The target is CheW from Bacillales, an adaptor protein in bacterial chemotaxis. The binding site is mostly beta strand, with adjoining loops and a little helix, and it mixes hydrophobic side chains with several arginines.

Target sequence: MEENSESGQYVVFSIAEQVYALYIDQVIEIIRMQTITEVPEISFHIAGVINLRGKILPVVHLRKRFAMPGAPFTKKTRIVIVHFEGEQVGLIVDEVRMVTLVHDENIDPAPDMFNYVEQDCFEGFASTENGLVGILHLKRVLLEHIPEGEGGVKA

Starting minibinder, 78 residues: MKKLKKYRVHIVFYSDDGDFSIYKGIALLDENGKVVDFVREYYNGSPEDKEYQKALKKEILEDPNITVVIIEELGEVQ

All structures and outcomes here come from computational prediction of the interface, and none is measured. Each round mutates the parent sequence, meaning the best binder so far.

Round 1 tries V12->M in the binder's first strand, where valine only grazes target V99. Interaction is predicted to be essentially unaffected, so the parent stays. Methionine rests against target V99, but binder F20 loses contact with target M98, perhaps cancelling the gain.

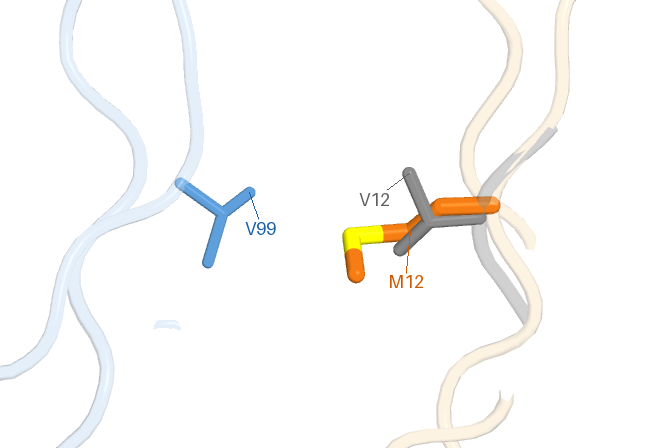
V12->M beside target V99, with the old side chain gray, the new one orange and target residues blue. Here and below, any dashes link polar atoms that lie close in one sampled model; the text goes by what most predictions agree on, which may be fewer bonds.

Round 2 tries H10->F in strand 1. The histidine lies against target I24 and hydrogen bonds to the backbone of target I24 and V27. Set against the parent, this is a weaker predicted binder and is dropped. No reliable pose emerges, but phenylalanine cannot make those side-chain hydrogen bonds, which may explain the loss.

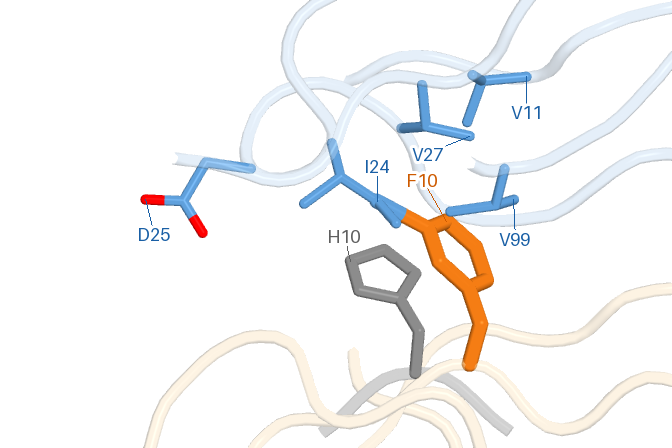
H10->F among target V11, I24, D25, V27 and V99.

Round 3 changes the binder by S15->W, at a strand 1 position with no stable target contact. No net effect on binding is predicted, and the parent is kept. Tryptophan finds no lasting partner either, although binder Y42 gains a hydrogen bond to target H83.

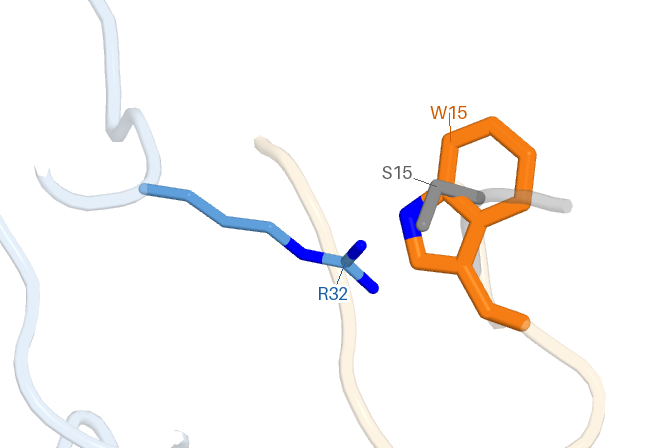
S15->W near target R32.

Round 4 tries D49->W in helix 1, replacing an aspartate that forms a salt bridge with target R53. This binder is predicted to underperform the parent by a wide margin and is discarded. Its placement is uncertain, but trading a compact, complementary charge for a bulky ring is a plausible cause.

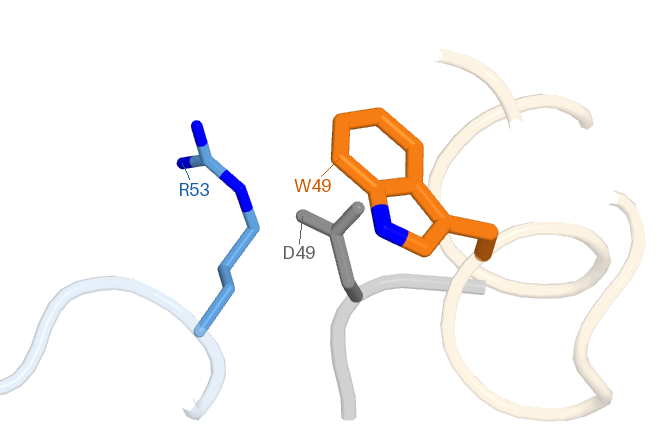
D49->W beside target R53.

Round 5 combines D17->P/D49->W. Binder D17, in a loop, pairs with target R32, while binder D49 pairs with target R53. Interaction is predicted to be strongly disfavoured, so neither mutation is kept. Again the pose is unreliable. Since D49->W already does badly alone, the proline's effect cannot be judged.

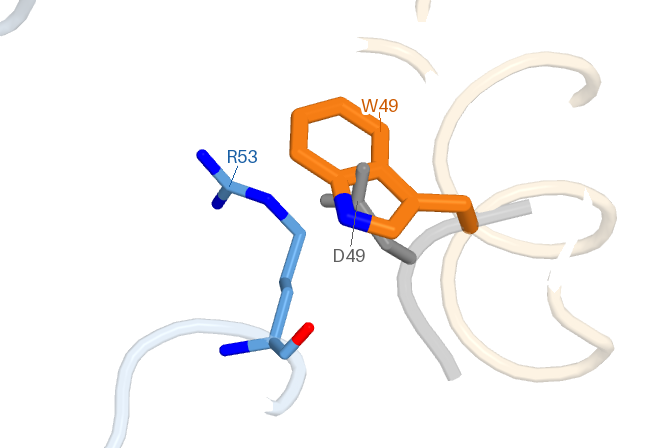
The D49->W part of the pair, beside target R53.

Round 6 tries Y14->S in strand 1, where tyrosine has no consistent contact with the target. Compared with the parent, this is a far stronger predicted binder, and it becomes the parent sequence. Serine has no consistent contact either. Binder Y42 gains a hydrogen bond to target H83, but that also happens in round 3 without benefit, so the contacts do not explain the gain.

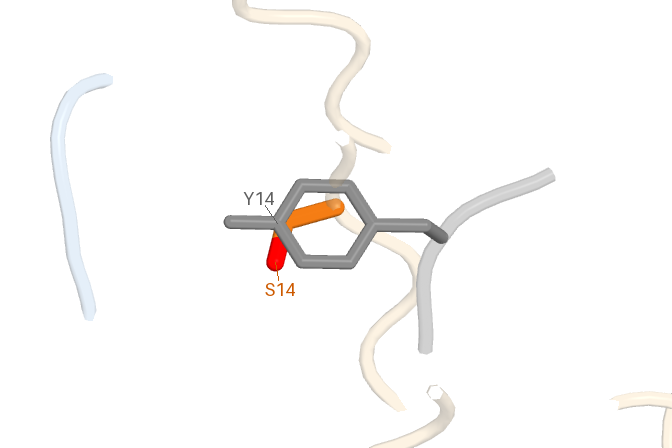
Y14->S, with no target residue close enough to draw.

Round 7 makes F20->S in strand 2. The phenylalanine lies against target V96, M98 and V99, and its backbone hydrogen bonds to target R78. Severe impairment of binding is predicted, so F20 stays. The complex cannot be placed with confidence; serine is probably too small and polar to cover that hydrophobic patch.

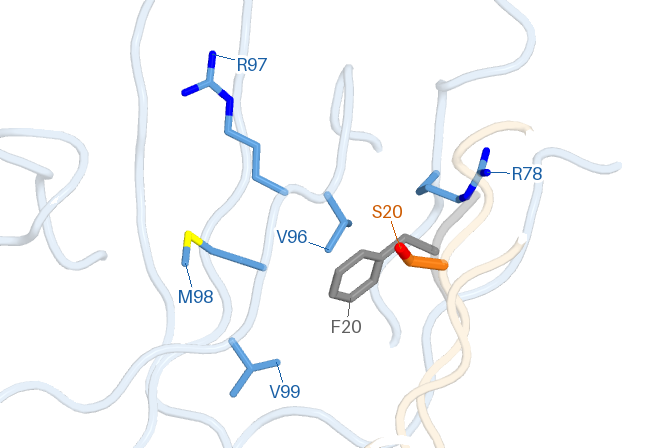
F20->S with target R78, V96, R97, M98 and V99.

Round 8 tries H10->Y, replacing the histidine that reaches the target backbone around I24 and V27. The variant falls far below the parent in predicted binding and is set aside. There is no dependable pose to inspect. As with phenylalanine, the larger ring may fit poorly, and its hydroxyl apparently cannot stand in for histidine's nitrogens.

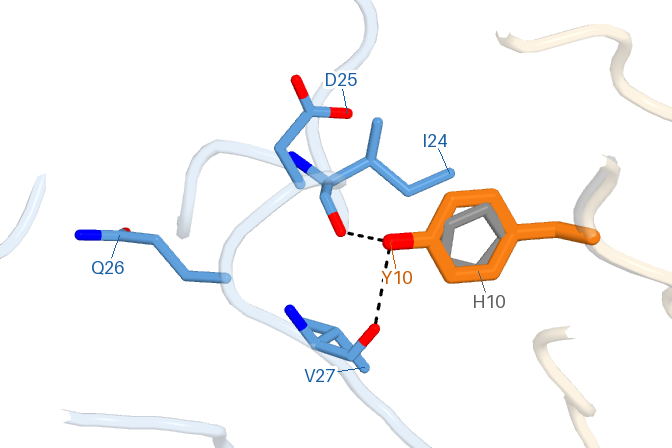
H10->Y beside target I24, D25, Q26 and V27.

Round 9 combines I22->M/Y52->F. Binder I22, in strand 2, touches target I30 and pairs with it backbone to backbone, while binder Y52, in helix 1, leans on target R53. Interaction is predicted to be favoured, and both mutations enter the parent sequence.

M22 keeps the backbone pairing and contacts target V11, I24 and V27 as well as I30, while F52 still leans on target R53. Binder V69 gains contact with target V99. Meanwhile binder Y42 loses its hydrogen bond to target H83, and target R53 loses a backbone hydrogen bond from binder N44 and packing from binder D49. The flexible methionine plausibly fills the hydrophobic surface better, but neither mutation is tested alone.

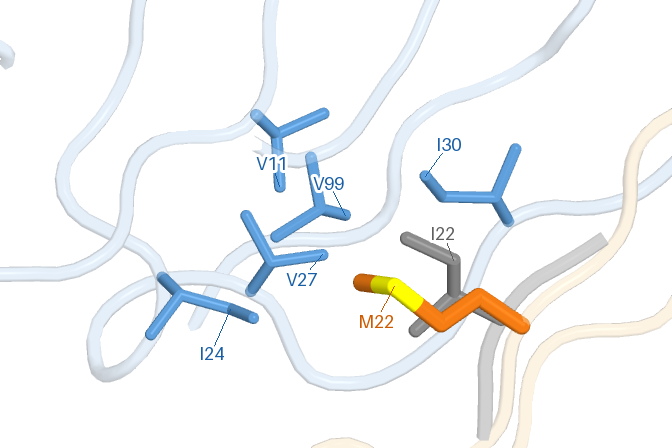
I22->M among target V11, I24, V27, I30 and V99.

Round 10 tries V69->L in strand 4, where valine touches target Q9 and V99. The variant is modelled as roughly equivalent to the parent and is not adopted. Leucine retains only the target V99 contact, so its extra length seems to buy nothing.

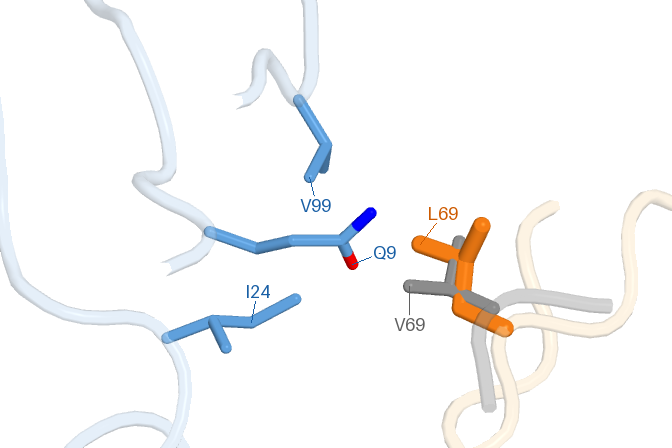
V69->L near target Q9, I24 and V99.

Round 11 makes F52->I, replacing the helix 1 ring that rests on target R53. The predicted result is impaired binding, so F52 stays. Isoleucine still touches that arginine, and binder R40 now does too, but binder S46 loses its hydrogen bond to the arginine's backbone and binder E48 loses its packing there. Binder K24 also loses its hydrogen bond to the backbone of target D25. A flat ring, whether tyrosine or phenylalanine, may support the arginine better than a branched chain.

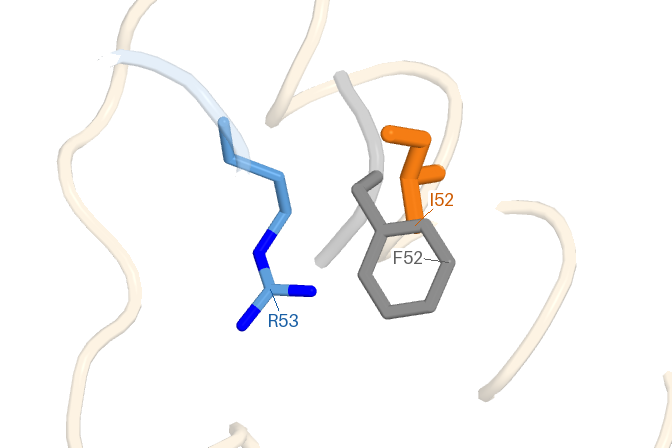
F52->I beside target R53.

Round 12 tries H10->Q. In this parent, histidine touches target I24 and hydrogen bonds to the backbone of target V27. The variant about matches the parent in predicted binding, and H10 is retained. Glutamine touches target I24 and bonds to the backbone of both residues. Elsewhere, binder F20, Y42 and V69 add interactions with target R97, H83 and I24, respectively. An amide can mimic histidine's hydrogen bonding, which probably explains why it is tolerated where phenylalanine and tyrosine are not.

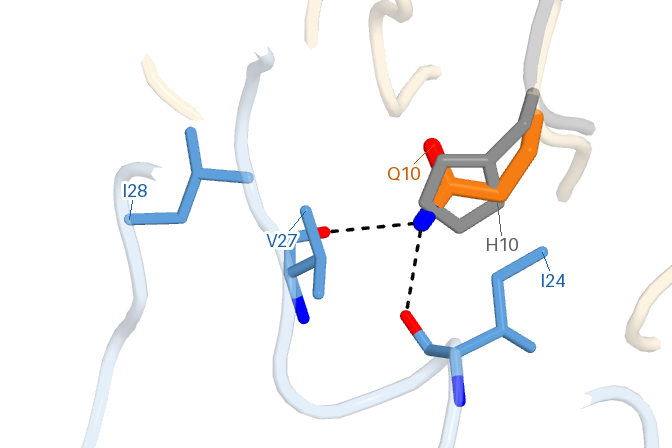
H10->Q beside target I24, V27 and I28.

Round 13 combines Y42->P/D49->P. The binder's loop tyrosine sits against target I28 and H83, and its helix aspartate pairs with target R53. Interaction is predicted to be disfavoured, leaving the parent unchanged. P42 has no stable contact, and P49 touches target R53 without a salt bridge. Binder S46 and E48 lose their contacts with that arginine, although binder R40 engages target I28 and E29, and binder Y43 meets target I28. The lost charge or a proline disturbing the helix could be responsible, but this round cannot separate the mutations.

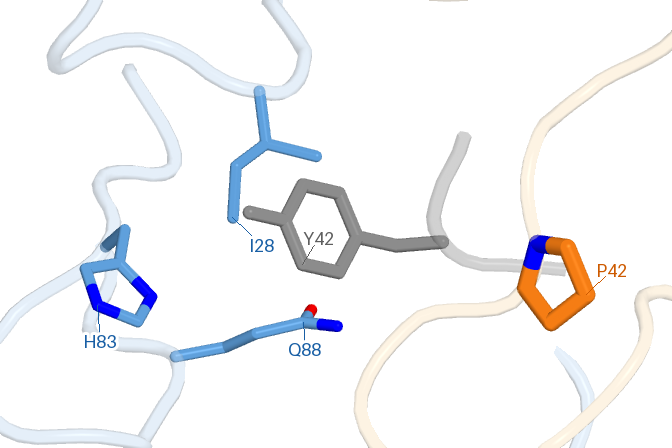
The Y42->P part of the pair, with target I28, H83 and Q88.

Round 14 combines S21->D/V69->S. Binder S21, in strand 2, just brushes target I30, while binder V69 contacts target Q9 and V99. Against the parent, this is a weaker predicted binder and is dropped. D21 forms salt bridges with target R32 and R78, while S69 only skims target Q9 and I24. Lost hydrophobic packing may outweigh the new charge pairs, though either mutation could be at fault.

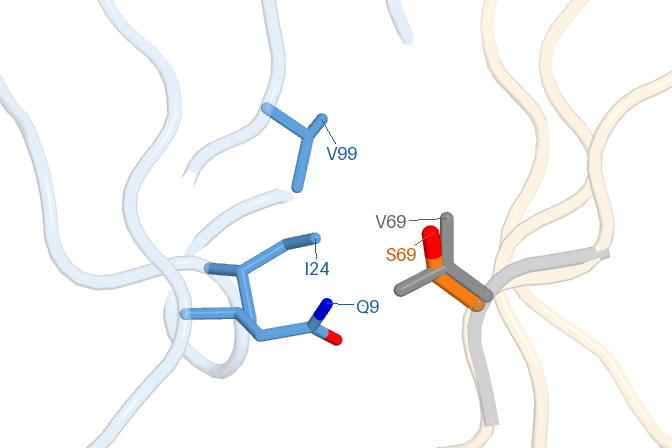
V69->S near target Q9, I24 and V99.

Round 15 makes I71->T in strand 4, where isoleucine hardly reaches target D25. Enhanced binding is predicted, and the mutation joins the parent sequence. Threonine makes only glancing contact with target I24 and D25. A smaller polar residue may suit this edge of the site, but the contacts offer no clear explanation.

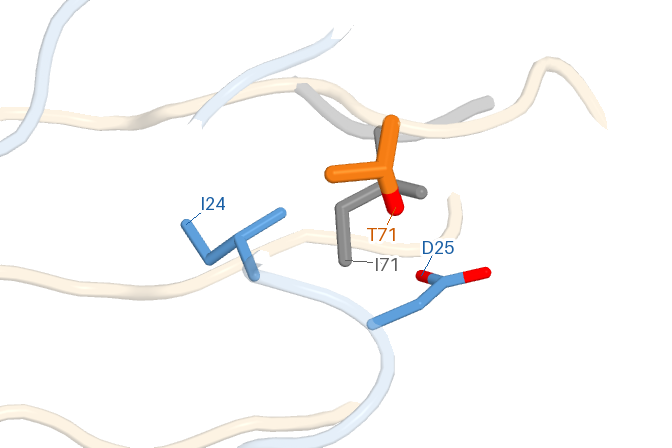
I71->T near target I24 and D25.

Round 16 tries Y42->P alone, replacing the loop tyrosine that contacts target I28 and H83. This binder is predicted to roughly match the parent, which is kept. Proline still rests on target I28. That tolerance points toward D49->P as the liability in round 13, although the parents differ at position 71.

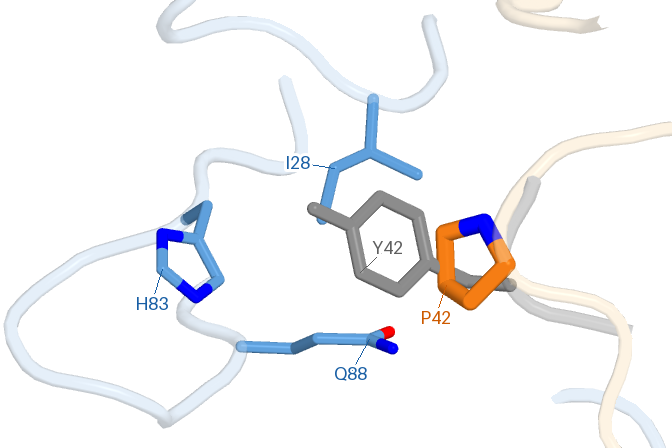
Y42->P with target I28, H83 and Q88.

The best design overall carries Y14->S/I22->M/Y52->F/I71->T. It ranks far above the start in predicted binding, with a confidently modelled interface.

Final sequence: MKKLKKYRVHIVFSSDDGDFSMYKGIALLDENGKVVDFVREYYNGSPEDKEFQKALKKEILEDPNITVVITEELGEVQ

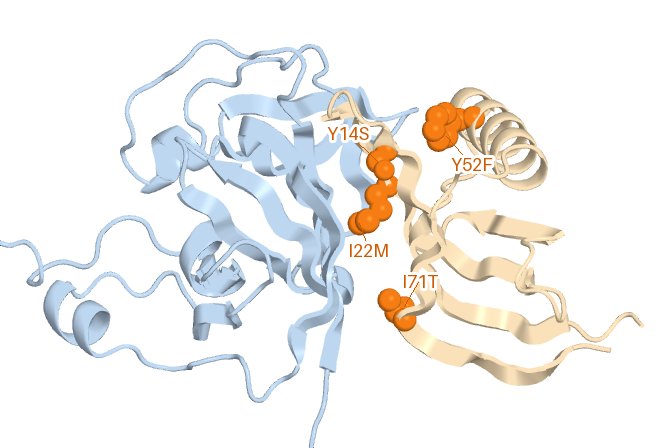
The final complex, with the target pale blue, the binder pale orange and side chains that differ from the start as orange spheres.

For this face of CheW, the predictions favour a binder strand whose positions 22 and 24 pair with the backbone of target I30 and I28. That strand carries a large hydrophobe, F20, over target V96 and M98, and a flexible one, M22, toward target V11, I24 and V27, with binder D19 meeting target R32 and R78. At binder position 10 they favour histidine or glutamine for hydrogen bonding to the target backbone. Around target R53, they favour an aspartate at binder position 49 and an aromatic ring at 52.

Small polar residues are preferred at binder positions 14 and 71, for unclear reasons, while valine or leucine serves at 69, and positions 12, 15 and 42 tolerate the single mutations tried. The predictions argue against phenylalanine or tyrosine at binder position 10, serine at 20, isoleucine at 52, the S21->D/V69->S pair, and giving up the salt bridge at 49.